Student: The target is the predicted DNA-binding protein with a PD1-like DNA-binding motif, from Actinomycetota.

Target sequence: MILIEVGAGQEVIRTLTDELAKQGVRNGAIVSMIGALEGCAISTMAADDYAKDIVTEYTEPMELTGTGEVRDGAVHIHVVLGRQGDEARAGHLHWGNVNNFFVNAYVIPM

Starting antibody Fv: VH: QITLKESGPTLVKPTQTLTLTCTFSGFALTKDHQAVSWIRQPPGKALEWLASIYWRGNKSYNPSLKSRLTVTKDTSKNQVVLTMTNMDPVDTATYYCARVESIRFDYWGQGTLVTVSS VL: DIQMTQSPSSLSTSVGDRVTITCRASQDVYKYVAWYQQKPGKAPKLLIYDSSYLQSGVASRFSGSGSGTDFTFTISSLQPEDVATYFCQQALFFPRTFGQGTKLEIK

The structures and binding effects here are computed predictions, so experiments might show something different.

Numbering sequentially along each chain, what does mutating light phenylalanine 93 to leucine do?

Tutor: Computed binding goes down. In CDR-L3, light Phe93 rests against target Trp95. The mutant cannot be placed reliably on the target, so its contacts are unknown, but leucine may be a poorer partner for a flat tryptophan ring.

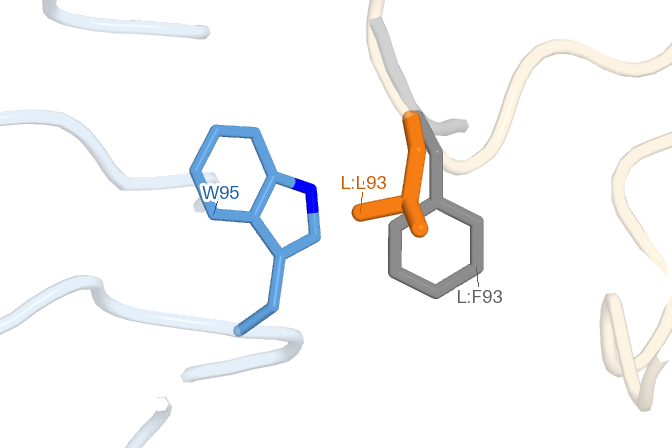
Light phenylalanine 93 (gray) to leucine (orange), overlaid on the parent's pose beside target Trp95 (blue). Only one of the repeated predictions is pictured each time, with dashes for its possible hydrogen bonds; the description keeps to bonds found in a majority of the models.

Student: What about heavy asparagine 58 to leucine?

Tutor: This variant is predicted to bind more weakly. Heavy Asn58, in CDR-H2, hydrogen-bonds to target Thr59, which a leucine side chain cannot do. That is a plausible cause, though the mutant has no dependable pose to check.

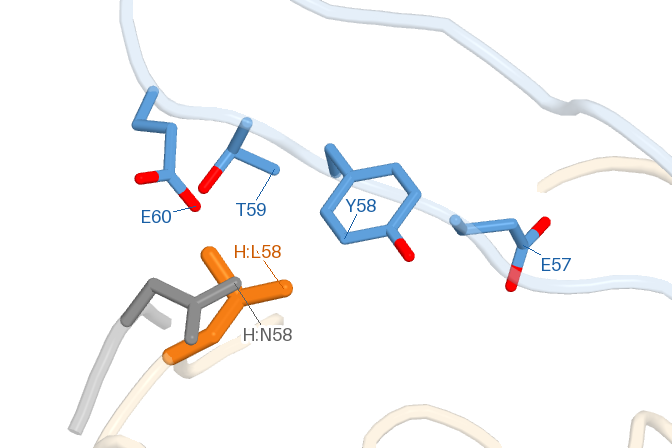
Heavy asparagine 58 to leucine, with target Glu57, Tyr58, Thr59 and Glu60.

Student: And light tyrosine 53 to lysine?

Tutor: It lowers computed binding. Light Tyr53, in CDR-L2, hydrogen-bonds to the backbone of target Ala51 and lies against target Lys52. The new arrangement is uncertain, but lysine would remove the ring and could bring two positive charges together.

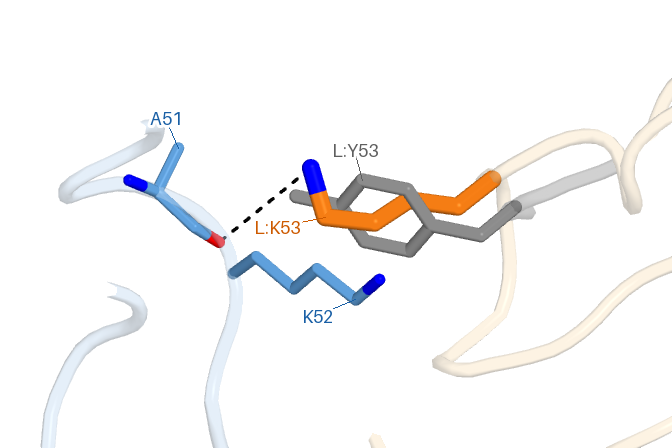
Light tyrosine 53 to lysine, with target Ala51 and Lys52.

Student: How does heavy aspartate 32 to threonine fare together with light phenylalanine 94 to serine?

Tutor: The pair is predicted to bind more weakly. In CDR-H1, heavy Asp32 touches target Tyr58 and forms salt bridges with target Arg83 and Arg89. In CDR-L3, light Phe94 sits against target Glu57 and Trp95. Losing either the charge or the ring could be responsible, and the mutant's placement is too uncertain to say more.

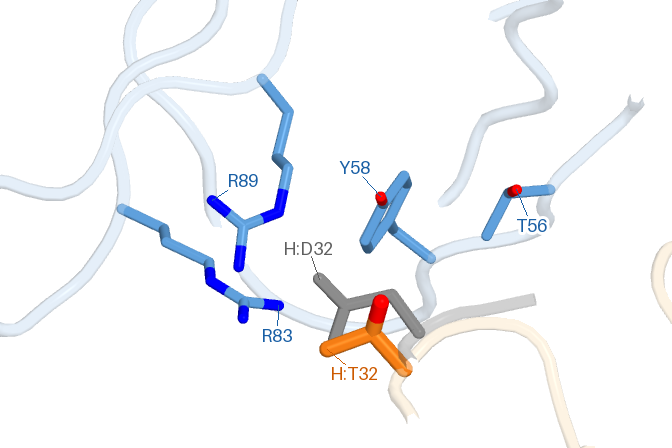
Heavy aspartate 32 to threonine, with target Thr56, Tyr58, Arg83 and Arg89.

Student: What about heavy serine 60 to alanine with light tyrosine 30 to glutamate?

Tutor: Computed binding goes up sharply, and this variant replaces the starting design as the parent. In CDR-L1, light Tyr30 only grazes target Ile13, whereas the glutamate lies against target His94 and hydrogen-bonds to it. Heavy position 60, in CDR-H2, just brushes target Thr59 either way. Elsewhere, heavy Arg56 gains a salt bridge to target Glu60, while heavy His33 loses touch with target Ile54. The bond to histidine is an appealing explanation, but this round cannot separate the two mutations.

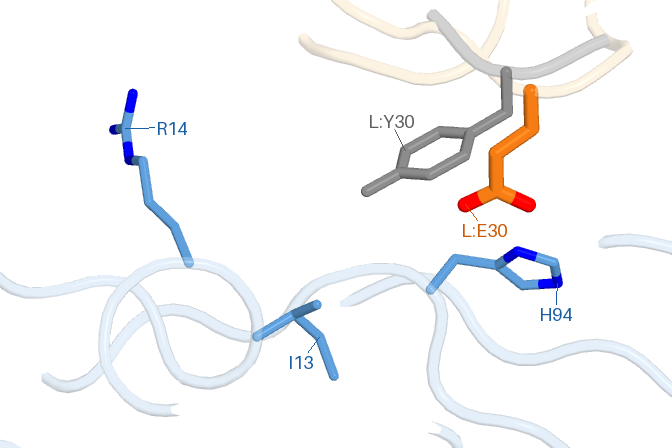
Light tyrosine 30 to glutamate, with target Ile13, Arg14 and His94.

Student: And light phenylalanine 94 to isoleucine with light arginine 96 to histidine?

Tutor: Together they bring computed binding down. Light Ile94 still touches target Glu57 and Trp95. At light position 96, also in CDR-L3, the salt bridge to target Glu57 becomes a hydrogen bond, and elsewhere light Tyr49 lets go of target Lys52. Mostly neutral histidine probably suits a glutamate less well, though the lost phenylalanine ring may matter too.

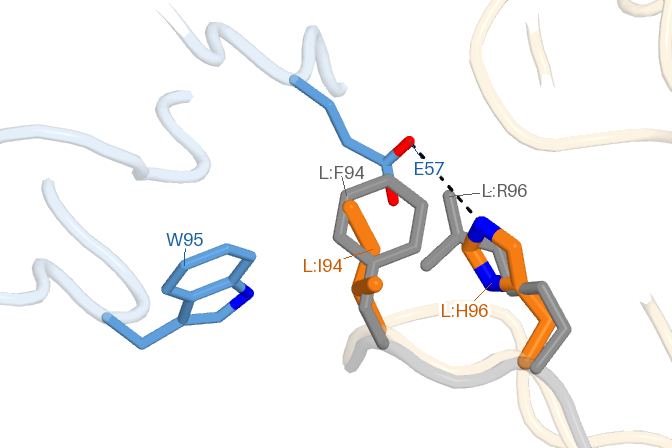
Light phenylalanine 94 to isoleucine and light arginine 96 to histidine, with target Glu57 and Trp95.

Student: What does light glutamate 30 to valine do?

Tutor: The antibody is predicted to bind more weakly. Valine loses the hydrogen bond to target His94 and scarcely reaches that ring. This suggests that glutamate's length and polar tip are useful here.

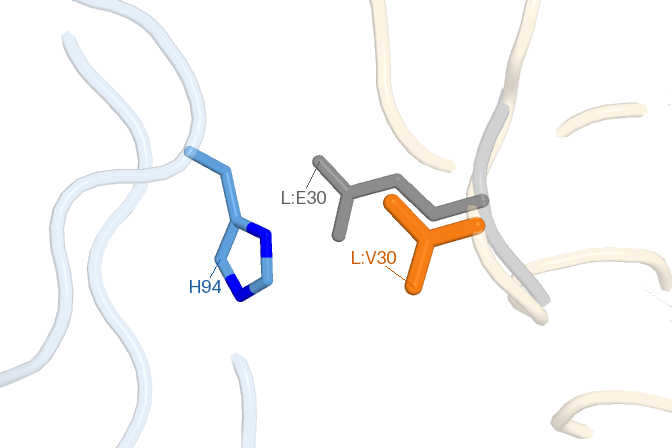
Light glutamate 30 to valine, with target His94.

Student: How does light phenylalanine 93 to leucine fare in the current parent?

Tutor: Computed binding goes down here too. Both side chains touch target Trp95, so contact alone does not explain it. An aromatic face may fit the tryptophan better than a branched chain.

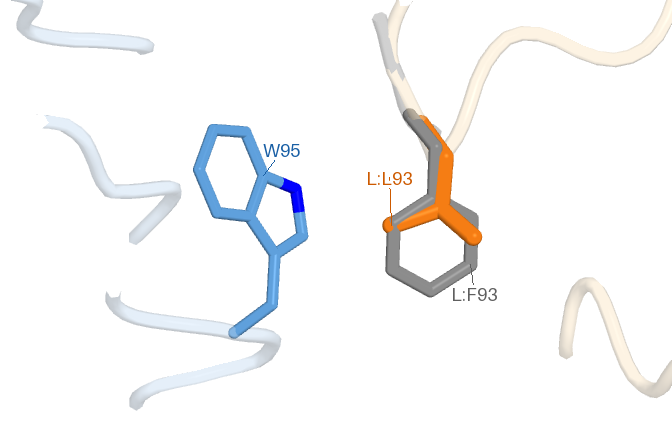
Light phenylalanine 93 to leucine, with target Trp95.

Student: And light aspartate 50 to leucine?

Tutor: That variant is predicted to bind far more weakly. Either residue at this CDR-L2 position only skims target Asp53, so direct contact explains little. Other interactions disappear, including heavy Arg56's salt bridge to target Glu60 and light Lys31's close fit against target Asp53. A greasy side chain may unsettle these charged surroundings.

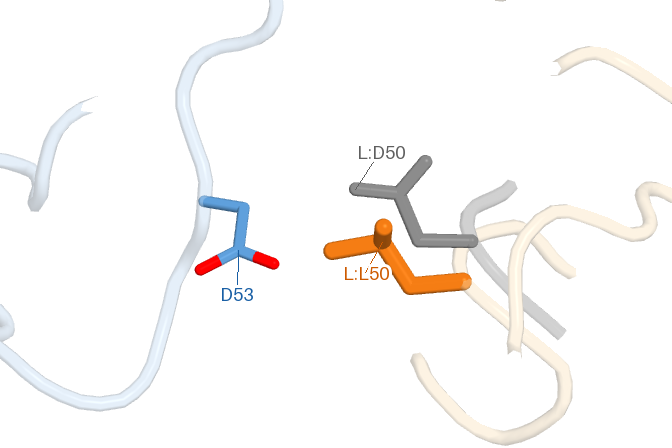
Light aspartate 50 to leucine, with target Asp53.

Student: What about heavy tryptophan 55 to arginine?

Tutor: It is predicted to bind more tightly and becomes the parent. The tryptophan, in CDR-H2, has no consistent target partner, while the arginine sits near target Arg83 and Arg89, where like charges should repel. Heavy His33 and Ser102 both gain contact with target Ile54, so the benefit may be indirect. The arginine's own contacts do not account for it.

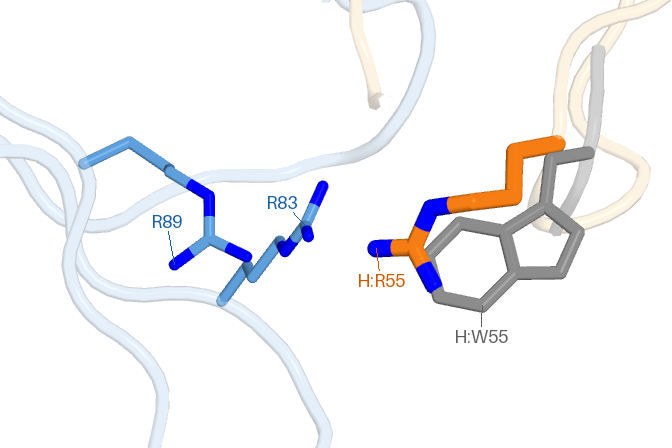
Heavy tryptophan 55 to arginine, with target Arg83 and Arg89.

Student: What happens with light phenylalanine 93 to tyrosine?

Tutor: Computed binding is essentially unchanged, and the parent keeps phenylalanine. Tyrosine also rests against target Trp95, although heavy Ser102 slips off target Ile54. Taken with the leucine rounds, this suggests that an aromatic ring matters here and the hydroxyl adds little.

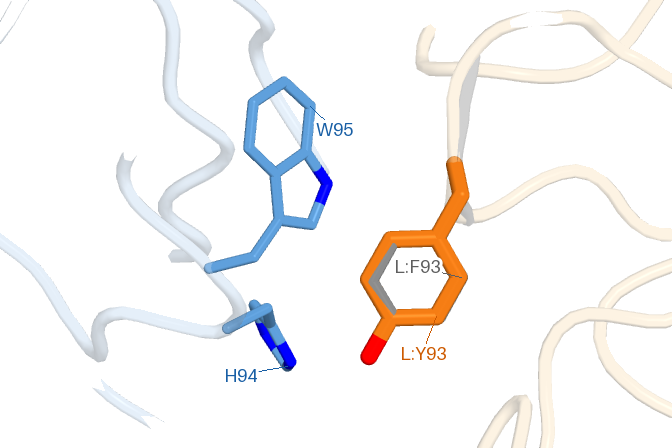
Light phenylalanine 93 to tyrosine, with target His94 and Trp95.

Student: And heavy tyrosine 54 to asparagine with light phenylalanine 94 to tyrosine?

Tutor: Computed binding goes down. Heavy Tyr54, in CDR-H2, lies against target Glu57 and hydrogen-bonds to it, while the shorter asparagine finds no lasting contact. Light Tyr94 keeps the phenylalanine's contacts and adds its own bond to target Glu57, but heavy Asn58 loses its bond to target Thr59. The losses may outweigh the gain, though neither mutation is tested alone.

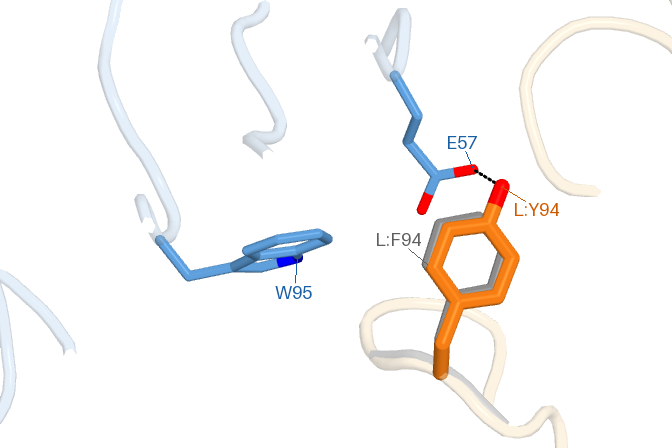
Light phenylalanine 94 to tyrosine, with target Glu57 and Trp95.

Student: How about heavy alanine 60 to phenylalanine?

Tutor: Computed binding goes down steeply. Alanine hardly meets target Thr59, whereas phenylalanine presses against target Glu57, Tyr58 and Thr59. Meanwhile heavy Arg56 loses its salt bridge to target Glu60 and its bond to the backbone of target Gln84, and heavy Asn58 loses its bond to target Thr59. The added bulk seems to displace useful polar interactions.

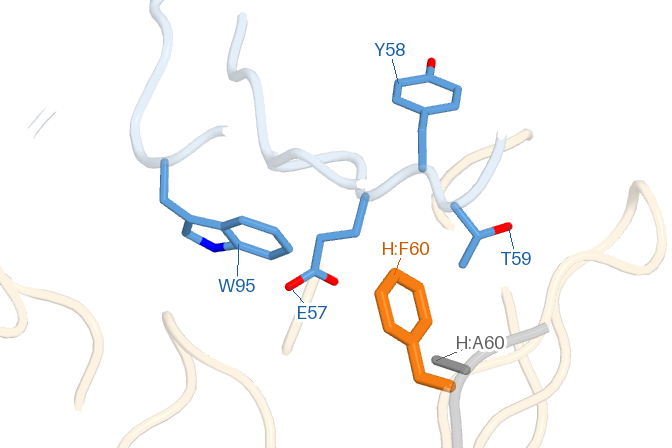
Heavy alanine 60 to phenylalanine, with target Glu57, Tyr58, Thr59 and Trp95.

Student: What does light arginine 96 to lysine do?

Tutor: Computed binding goes up, and lysine is carried forward into the parent. Both residues form a salt bridge with target Glu57, and heavy Asn58 now also touches target Glu60. Lysine's smaller charged tip may fit more comfortably while keeping the charge that histidine largely lacks.

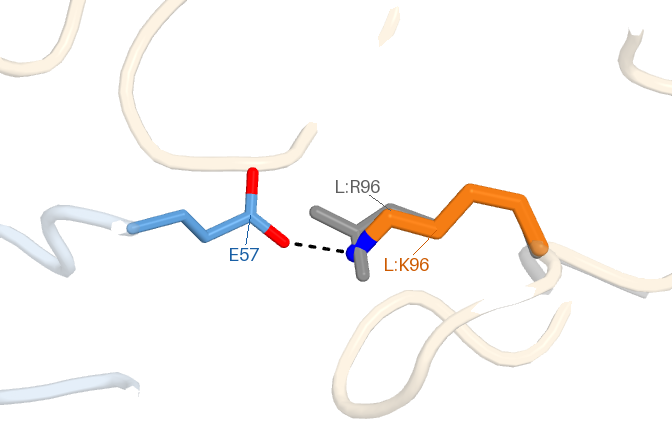
Light arginine 96 to lysine, with target Glu57.

Student: And light tyrosine 32 to asparagine?

Tutor: This mutant is predicted to bind much more weakly. Light Tyr32, in CDR-L1, hydrogen-bonds to target Asp53 and nestles against target Val55 and His94. Asparagine holds no stable contact, and the antibody adopts a different pose, suggesting that the tyrosine helps anchor it.

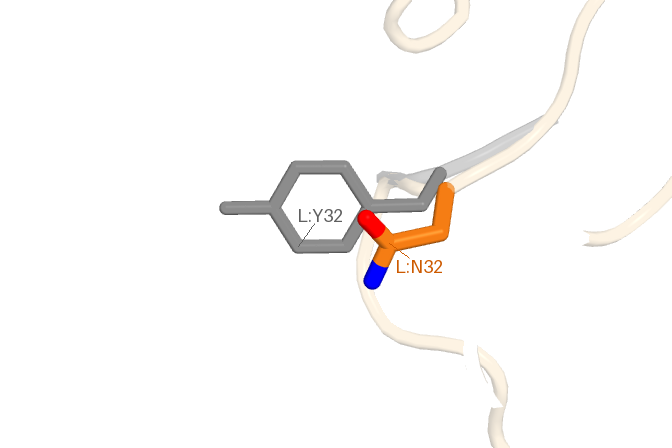
Light tyrosine 32 to asparagine, with the parent overlaid on the new pose and no target residue close enough to draw.

Student: What about heavy glycine 57 to aspartate?

Tutor: Computed binding stays about level, so glycine remains. Neither residue at this CDR-H2 position consistently reaches the target. Heavy Asn58 loses its contact with target Glu60, apparently at little cost.

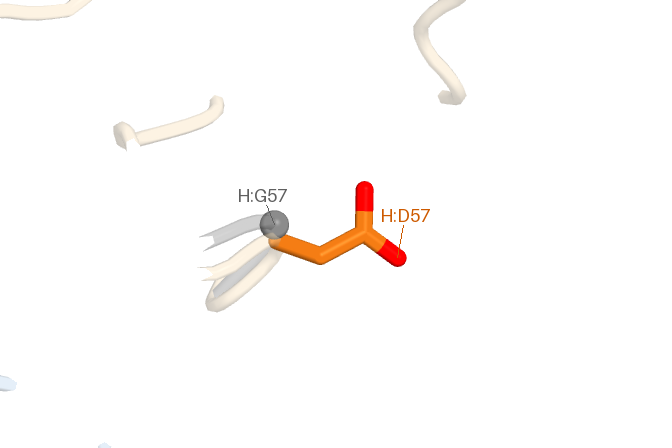
Heavy glycine 57 to aspartate, with no target residue near enough to show.

Student: How does heavy isoleucine 103 to arginine fare?

Tutor: Computed binding goes down a long way. Heavy Ile103, in CDR-H3, fits against target Val55 and Glu57. Arginine keeps only the valine contact and forms no salt bridge with the glutamate. The spot probably needs a compact nonpolar shape, despite the acid nearby.

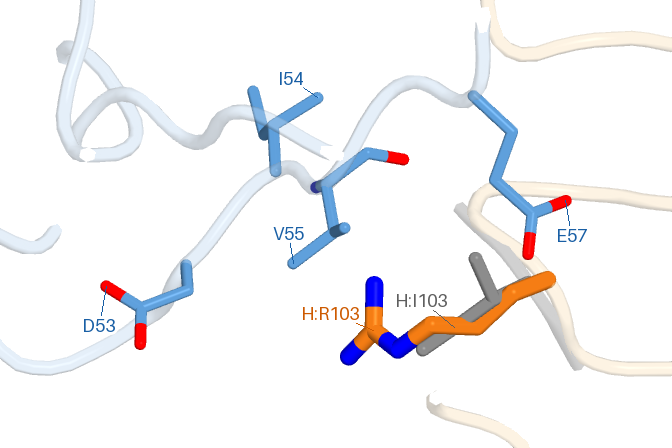
Heavy isoleucine 103 to arginine, with target Asp53, Ile54, Val55 and Glu57.

Student: And light tyrosine 32 to histidine?

Tutor: The variant is predicted to bind far more weakly. The contacts with target Asp53, Val55 and His94 vanish, and the pose changes. Histidine is aromatic, but like asparagine it may lack the reach to combine tyrosine's packing and hydrogen bonding.

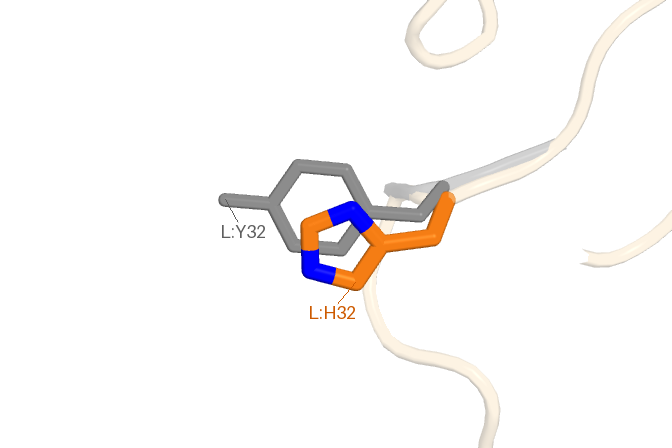
Light tyrosine 32 to histidine, with the parent overlaid on the new pose and no target residue within drawing range.

Student: Which design ranks highest overall?

Tutor: The parent carrying heavy serine 60 to alanine, heavy tryptophan 55 to arginine, light tyrosine 30 to glutamate and light arginine 96 to lysine. It is predicted to bind far more tightly than the start, and its interface is modelled with confidence.

Its sequence: VH: QITLKESGPTLVKPTQTLTLTCTFSGFALTKDHQAVSWIRQPPGKALEWLASIYRRGNKAYNPSLKSRLTVTKDTSKNQVVLTMTNMDPVDTATYYCARVESIRFDYWGQGTLVTVSS VL: DIQMTQSPSSLSTSVGDRVTITCRASQDVEKYVAWYQQKPGKAPKLLIYDSSYLQSGVASRFSGSGSGTDFTFTISSLQPEDVATYFCQQALFFPKTFGQGTKLEIK

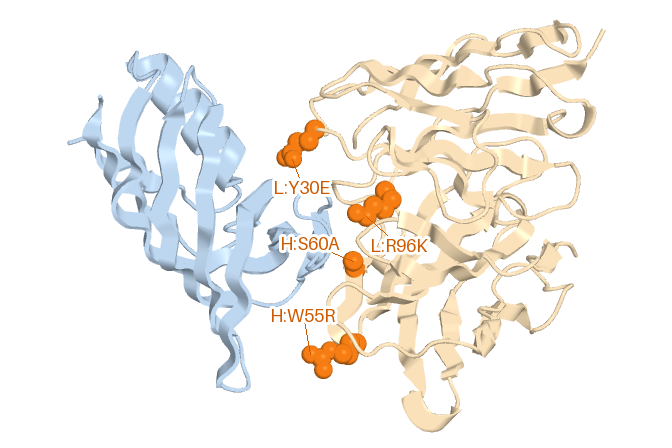
The final complex, with the target pale blue, the antibody pale orange and side chains that differ from the start as orange spheres.

Student: What does this target want from a binder?

Tutor: The predictions favor aromatic and nonpolar contacts around target Val55, His94 and Trp95, supplied by tyrosine at light 32, an aromatic ring at light 93 and isoleucine at heavy 103. They also favor well-placed polar partners: light Glu30 for target His94, light Lys96 for target Glu57, heavy Asn58 for target Thr59 and light Tyr53 for the backbone of target Ala51. Heavy Asp32, heavy Tyr54 and light Phe94 look worth keeping, though that evidence comes from paired mutations. Arginine is preferred to tryptophan at heavy 55, for unclear reasons.

The changes to avoid most, judging by computed binding, are a shorter side chain at light 32, bulk at heavy 60, arginine at heavy 103 and leucine at light 50. Even positions that hardly touch the target appear to need side chains that leave the surrounding contacts intact.